Side-chain changes in a minibinder against a Dipteronia RNase H domain protein

The target is an RNase H type-1 domain-containing protein from Dipteronia.

Target sequence: MLNVKDLCVDSKKMKNNRIVDWKPPAFDSLKFNVDGSVVGKPGPAGVGGVLRDFNGKILCLFSYHMGILDSNVAELWAIKIAMDLCLSNPMITGRSISIVSNSKVAVSWVNEGDFGSLDHYNIINDIRINMRSFGDVEVVHESRVFNSFADSLVKMGFSQSGDFVEWGDL

Starting binder sequence: DEKEREKKKIRVLELLTAVFRSLKDGSDTEEKRKRRRELIDEAKEILEELAGDPDNRRFVREFYQFVAELEAAMRRRQ

All structures and binding outcomes here are computed predictions, and none has been measured.

Round 1 builds F66L from the starting binder, our first reference, and the variant is predicted to bind far more weakly. F66, in the binder's third helix, packs against target I58 and F149, whereas the variant cannot be placed reliably. Leucine is also hydrophobic, so the site probably needs the size or flat face of the ring.

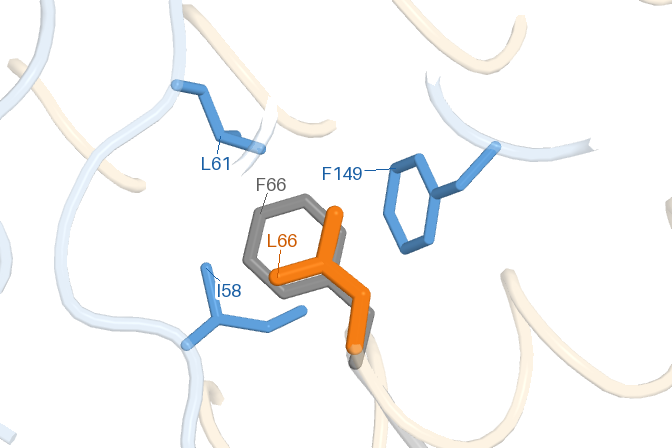
F66L beside target I58, L61 and F149, with the old side chain gray, the new one orange and target residues blue. These views use one predicted model apiece and draw its polar contacts as dashes; the text goes by what most predictions agree on, which may be fewer bonds.

For F20P in round 2, the model expects binding to fall. From the binder's first helix, F20 lies against target I58, L61 and E166 through G168. Proline only grazes E166 and tends to distort helices, and new contacts elsewhere apparently cannot compensate.

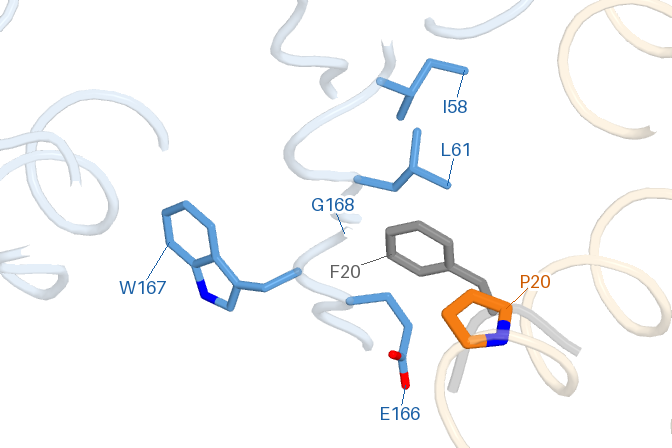
F20P with target I58, L61 and E166 through G168.

Round 3 evaluates K24P/R57K, which hurts predicted binding. Binder K24 loses its packing on target W167, and binder position 57 loses a faint contact with target I19. The proline is the likelier cause, though the pair is not separated.

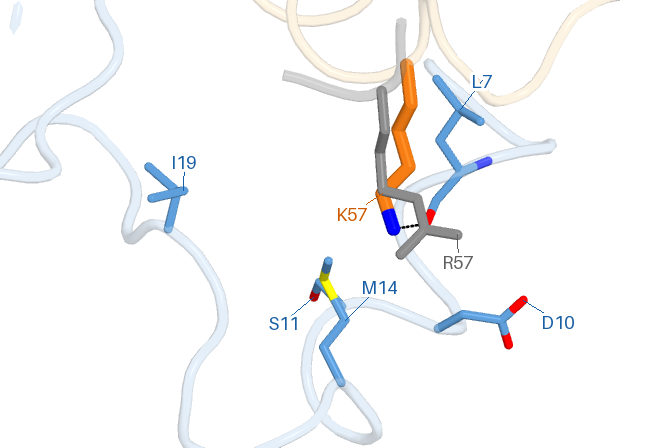
R57K with target M14 and I19 among nearby residues.

Relative to the reference, R61P/E62K in round 4 greatly weakens the modelled association. Binder R61 and E62 form salt bridges with target D21 and R52, respectively, and the variant finds no dependable placement. Either a proline within the third helix or a positive charge facing R52 could be responsible.

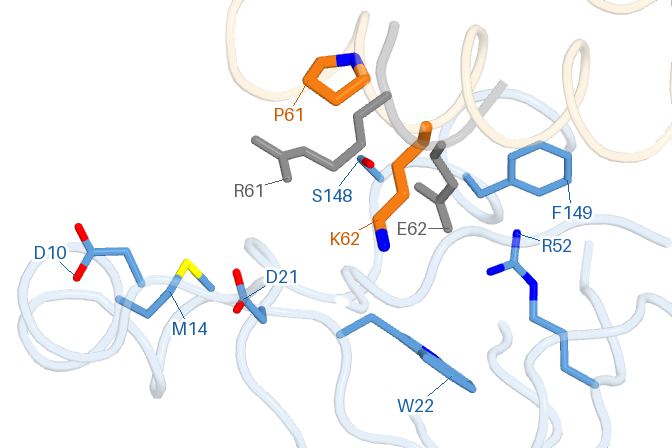
R61P/E62K near target D21, R52, S148 and F149.

The R61W/Q65S/E69D variant of round 5 is the weaker binder in the prediction. Tryptophan trades the salt bridge to target D21 for packing on target L7, M14 and V20. Binder position 65 has no steady contact either way. Binder E69 packs on target K57 and hydrogen-bonds to the target's I58 backbone, while the shorter aspartate hardly reaches them. Added hydrophobic contact evidently need not offset such losses.

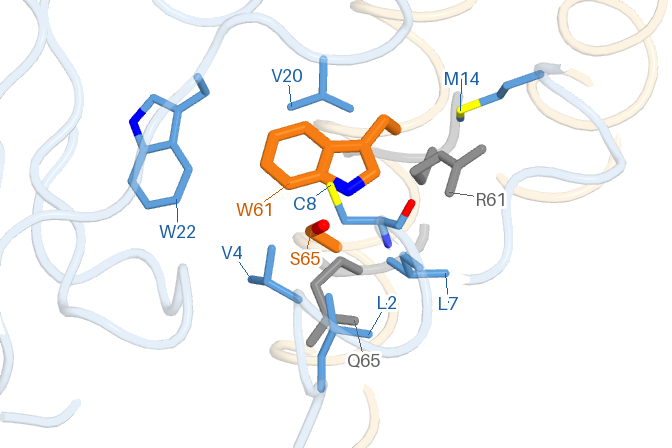
R61W/Q65S with target L7, M14, V20 and their neighbors.

For E62D in round 6, binding is expected to drop. Aspartate hydrogen-bonds to target S148 and S152 but loses glutamate's salt bridge to target R52 and its packing on F149. The charge is unchanged, so the missing methylene suggests that reach matters.

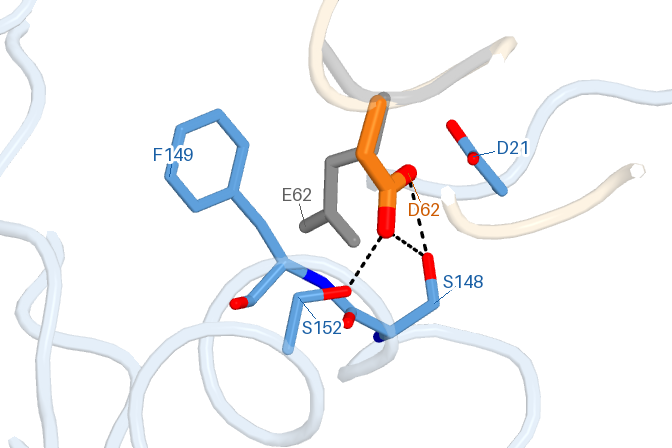
E62D near target S148, F149 and S152, with the old binder laid onto the new pose.

Round 7 tests L13Y/F20Q, which badly hurts computed binding. In the reference, binder L13 packs on target S152, L153 and M156, and the variant has no trustworthy bound arrangement. Tyrosine may crowd that target helix, while glutamine puts a polar group where the binder's F20 ring fits.

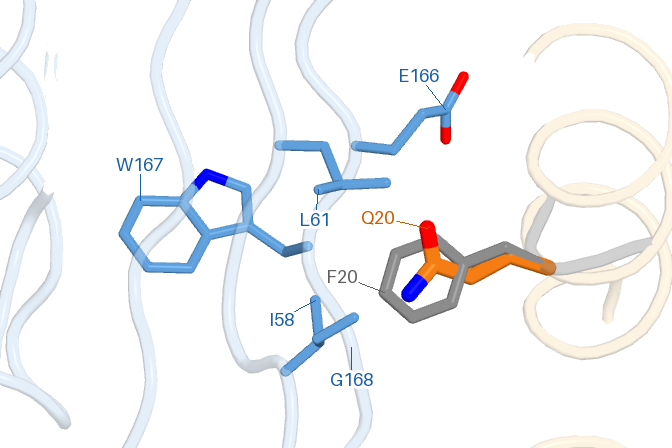
F20Q near target I58, L61 and W167, with the variant laid onto the earlier design's pose.

In round 8, F20R/F63Y/Q65M sharply weakens the predicted association. Again the model cannot settle on a complex. Arginine would bring charge against target I58 and L61, and tyrosine would add a hydroxyl where binder F63 meets target F149. Neither can be blamed alone.

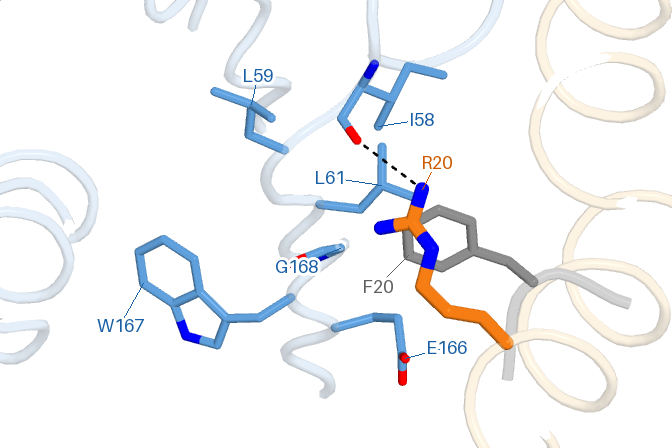
F20R with target I58, L59, L61 and E166 through G168.

Round 9 builds K24R/R61K, which is predicted to be the stronger binder and becomes the reference. Binder R24 keeps the packing on target W167 and adds a hydrogen bond to its backbone and a salt bridge to target E166. Arginine's broad guanidinium group plausibly suits this acidic stretch. Binder K61 preserves the bridge to target D21, which binder R58 now also engages. The credit belongs to the pair.

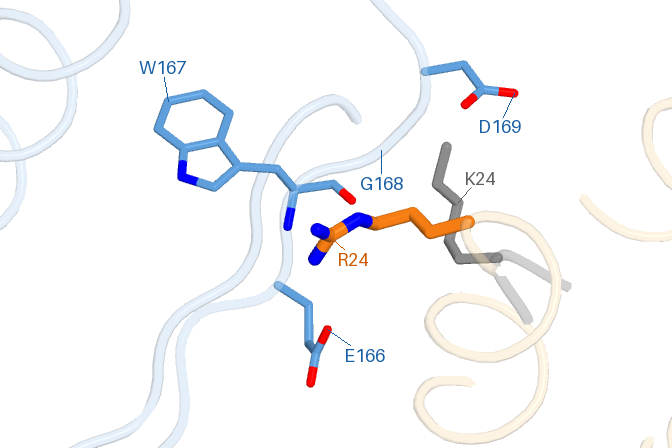
K24R with target E166, W167, G168 and D169.

For E69Q in round 10, the model expects binding to rise, and this change is carried forward too. Glutamine retains the packing on target K57 and the hydrogen bond to the target's I58 backbone, and now packs on I58 as well. A neutral amide of the same length may be easier to bury there than a carboxylate.

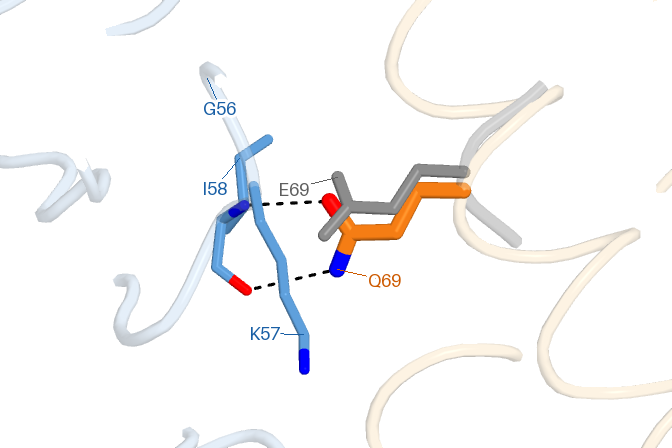
E69Q with target G56, K57 and I58.

Round 11 evaluates E14S/F20I/R21Q, which greatly hurts predicted binding. Serine loses a hydrogen bond to target S161 and most contact with M156. Isoleucine only brushes the target surface that binder F20 covers, and glutamine gives up the salt bridge to target E166. The first helix thus loosens at several points together.

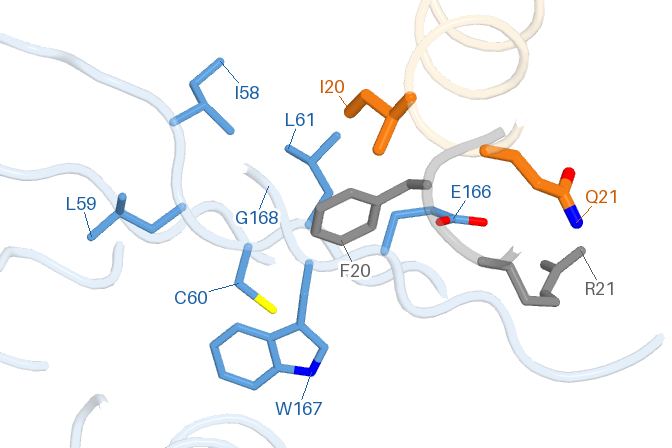
F20I/R21Q near target I58, L61, E166 and W167.

Relative to the reference, L13A/F59Y in round 12 leaves the modelled association about the same and is not kept. Alanine largely withdraws from target S152, L153 and M156, while tyrosine packs on target F146 and S148, and binder T17 gains contact with target L61. Gains may balance losses, or binder L13 may contribute less than its contacts suggest.

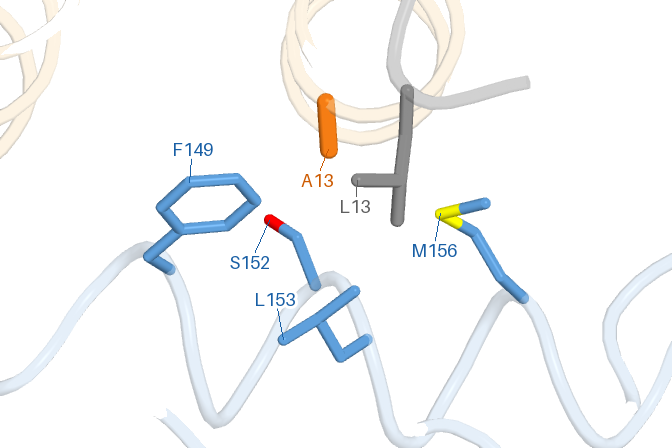
L13A with target F149, S152, L153 and M156.

The L13F/R24V/F59V variant in round 13 is predicted to bind much more weakly. Phenylalanine extends the packing to target F149. However, V24 loses the hydrogen bond to target W167 and a salt bridge that in this reference goes to target D169, and binder V59 scarcely reaches target S148. These short, branched side chains, also poor helix formers, may outweigh any benefit from the ring.

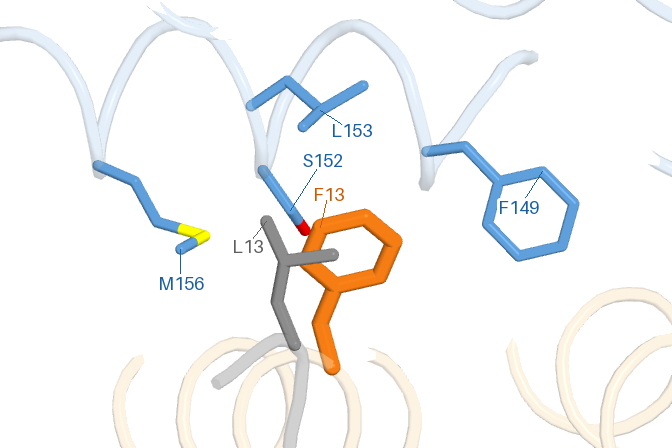
L13F with target F149, S152, L153 and M156.

For E14K/R21Y in round 14, computed binding falls. The new side chains still pack on target M156 and E166, respectively, but the hydrogen bond to target S161 and the salt bridge to E166 disappear. Packing alone seems a poor substitute for these polar pairings.

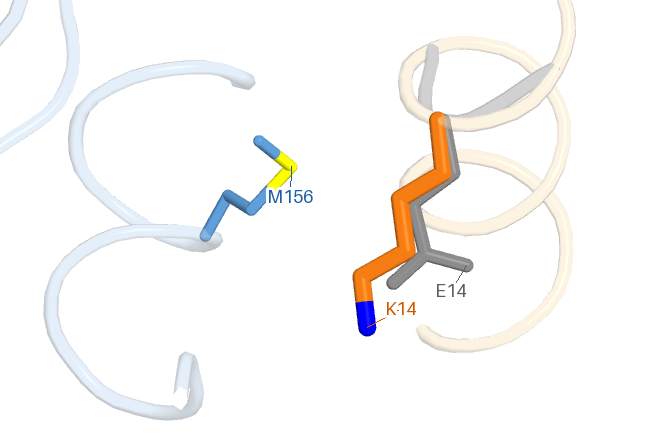
E14K beside target M156, with the old binder laid onto the new pose.

Round 15 tests K9I/K34R, which neither helps nor hurts predicted binding appreciably, so the reference stays. Isoleucine just skims target S152, and position 34, in the binder's second helix, has no steady target contact with either residue. Some polar contacts lapse elsewhere without evident cost.

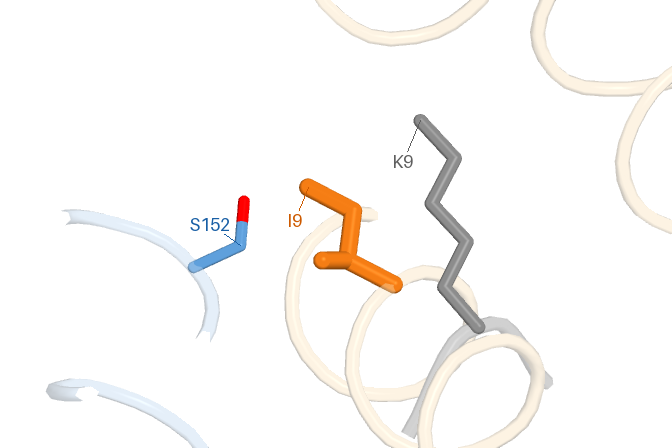
K9I beside target S152.

In round 16, R21Y/R58M/F66Y greatly weakens the expected association. Binder Y21 packs on target F164 instead of pairing with E166. Methionine packs on target D21 and W22 but lacks arginine's salt bridge to D21 and hydrogen bond to the target's I19 backbone. Binder Y66 keeps its predecessor's partners, yet the whole binder shifts and its F20 leaves target I58 and L61, which may explain much of the loss.

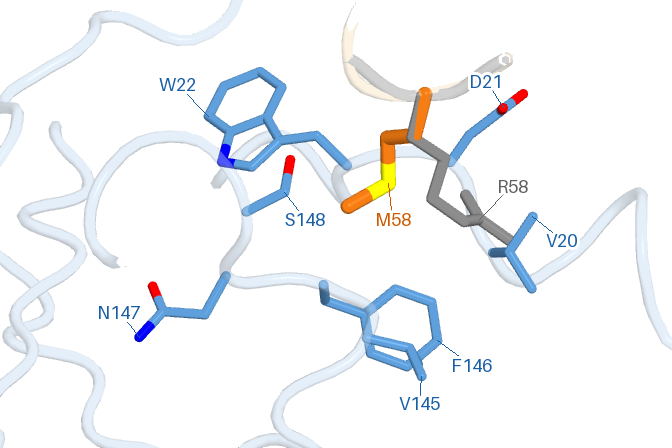
R58M near target D21, W22 and N147, with the old binder laid onto the new pose.

Round 17 builds L13V/F20H/Q69M, a far weaker binder by prediction. No reliable complex emerges, so the causes can only be inferred. Valine shortens the reach toward target M156, histidine offers a smaller, more polar ring than phenylalanine, and methionine cannot replace glutamine's hydrogen bond to the backbone of target I58.

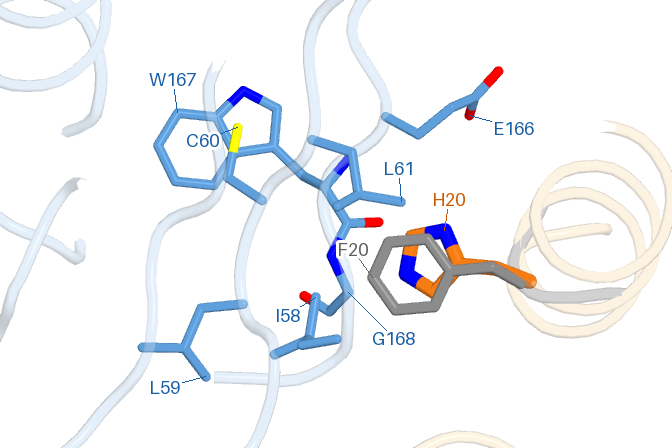
F20H near target I58, L61 and W167, with the variant laid onto the earlier design's pose.

For E2P/I10F/F63A in round 18, the model expects binding to rise, making this the reference. Binder I10 packs on target K155, while F10 spreads across K155, M156 and S159. Binder A63 still touches target F149, and position 2 has no steady contact before or after. Binder K9 and the D55 backbone gain hydrogen bonds to target N147. The larger ring and smaller alanine may let the helices seat better, but no change is isolated.

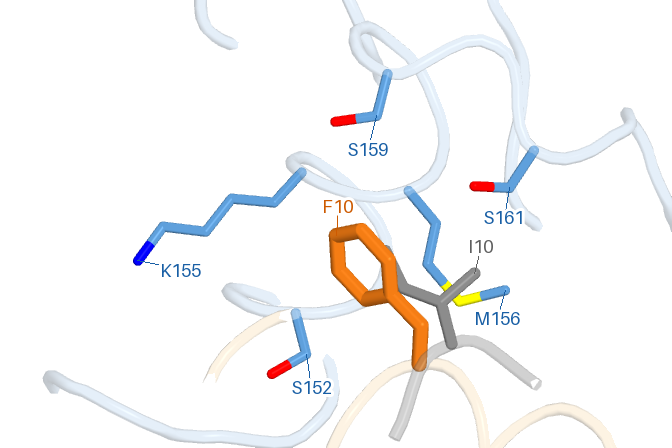
I10F with target S152, K155, M156, S159 and S161.

This last reference is the best design overall. It carries E2P/I10F/K24R/R61K/F63A/E69Q and is predicted to bind far better than the start, with a confidently modelled interface.

Final binder sequence: DPKEREKKKFRVLELLTAVFRSLRDGSDTEEKRKRRRELIDEAKEILEELAGDPDNRRFVKEAYQFVAQLEAAMRRRQ

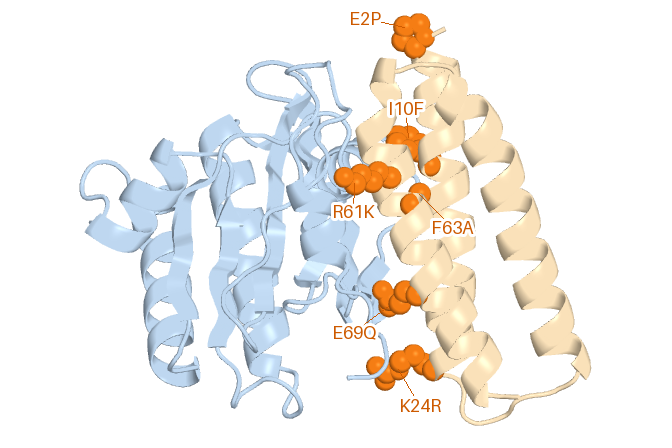
The final complex, with the target pale blue, the binder pale orange and side chains that differ from the start as orange spheres.

Against this target, the predictions favor phenylalanine at binder positions 20 and 66, covering the hydrophobic surface of target I58, L61 and F149. Every variant replacing either ring fares worse, although only F20P and F66L are tested alone. Along the target helix bearing M156, they favor binder F10 and L13, with alanine at 63 by target F149. The evidence there comes from combined changes, and alanine at 13 is tolerated alongside F59Y.

Around that core, the predictions favor long polar side chains: glutamate at binder 62 for target R52, glutamine at 69 for the target's I58 backbone, arginines at 21 and 24 for the target's E166 to D169 stretch, and R58 and K61 near target D21. They disfavor prolines within the contacting parts of the helices, shortened or reversed charges at 62, and trading salt bridges for packing alone.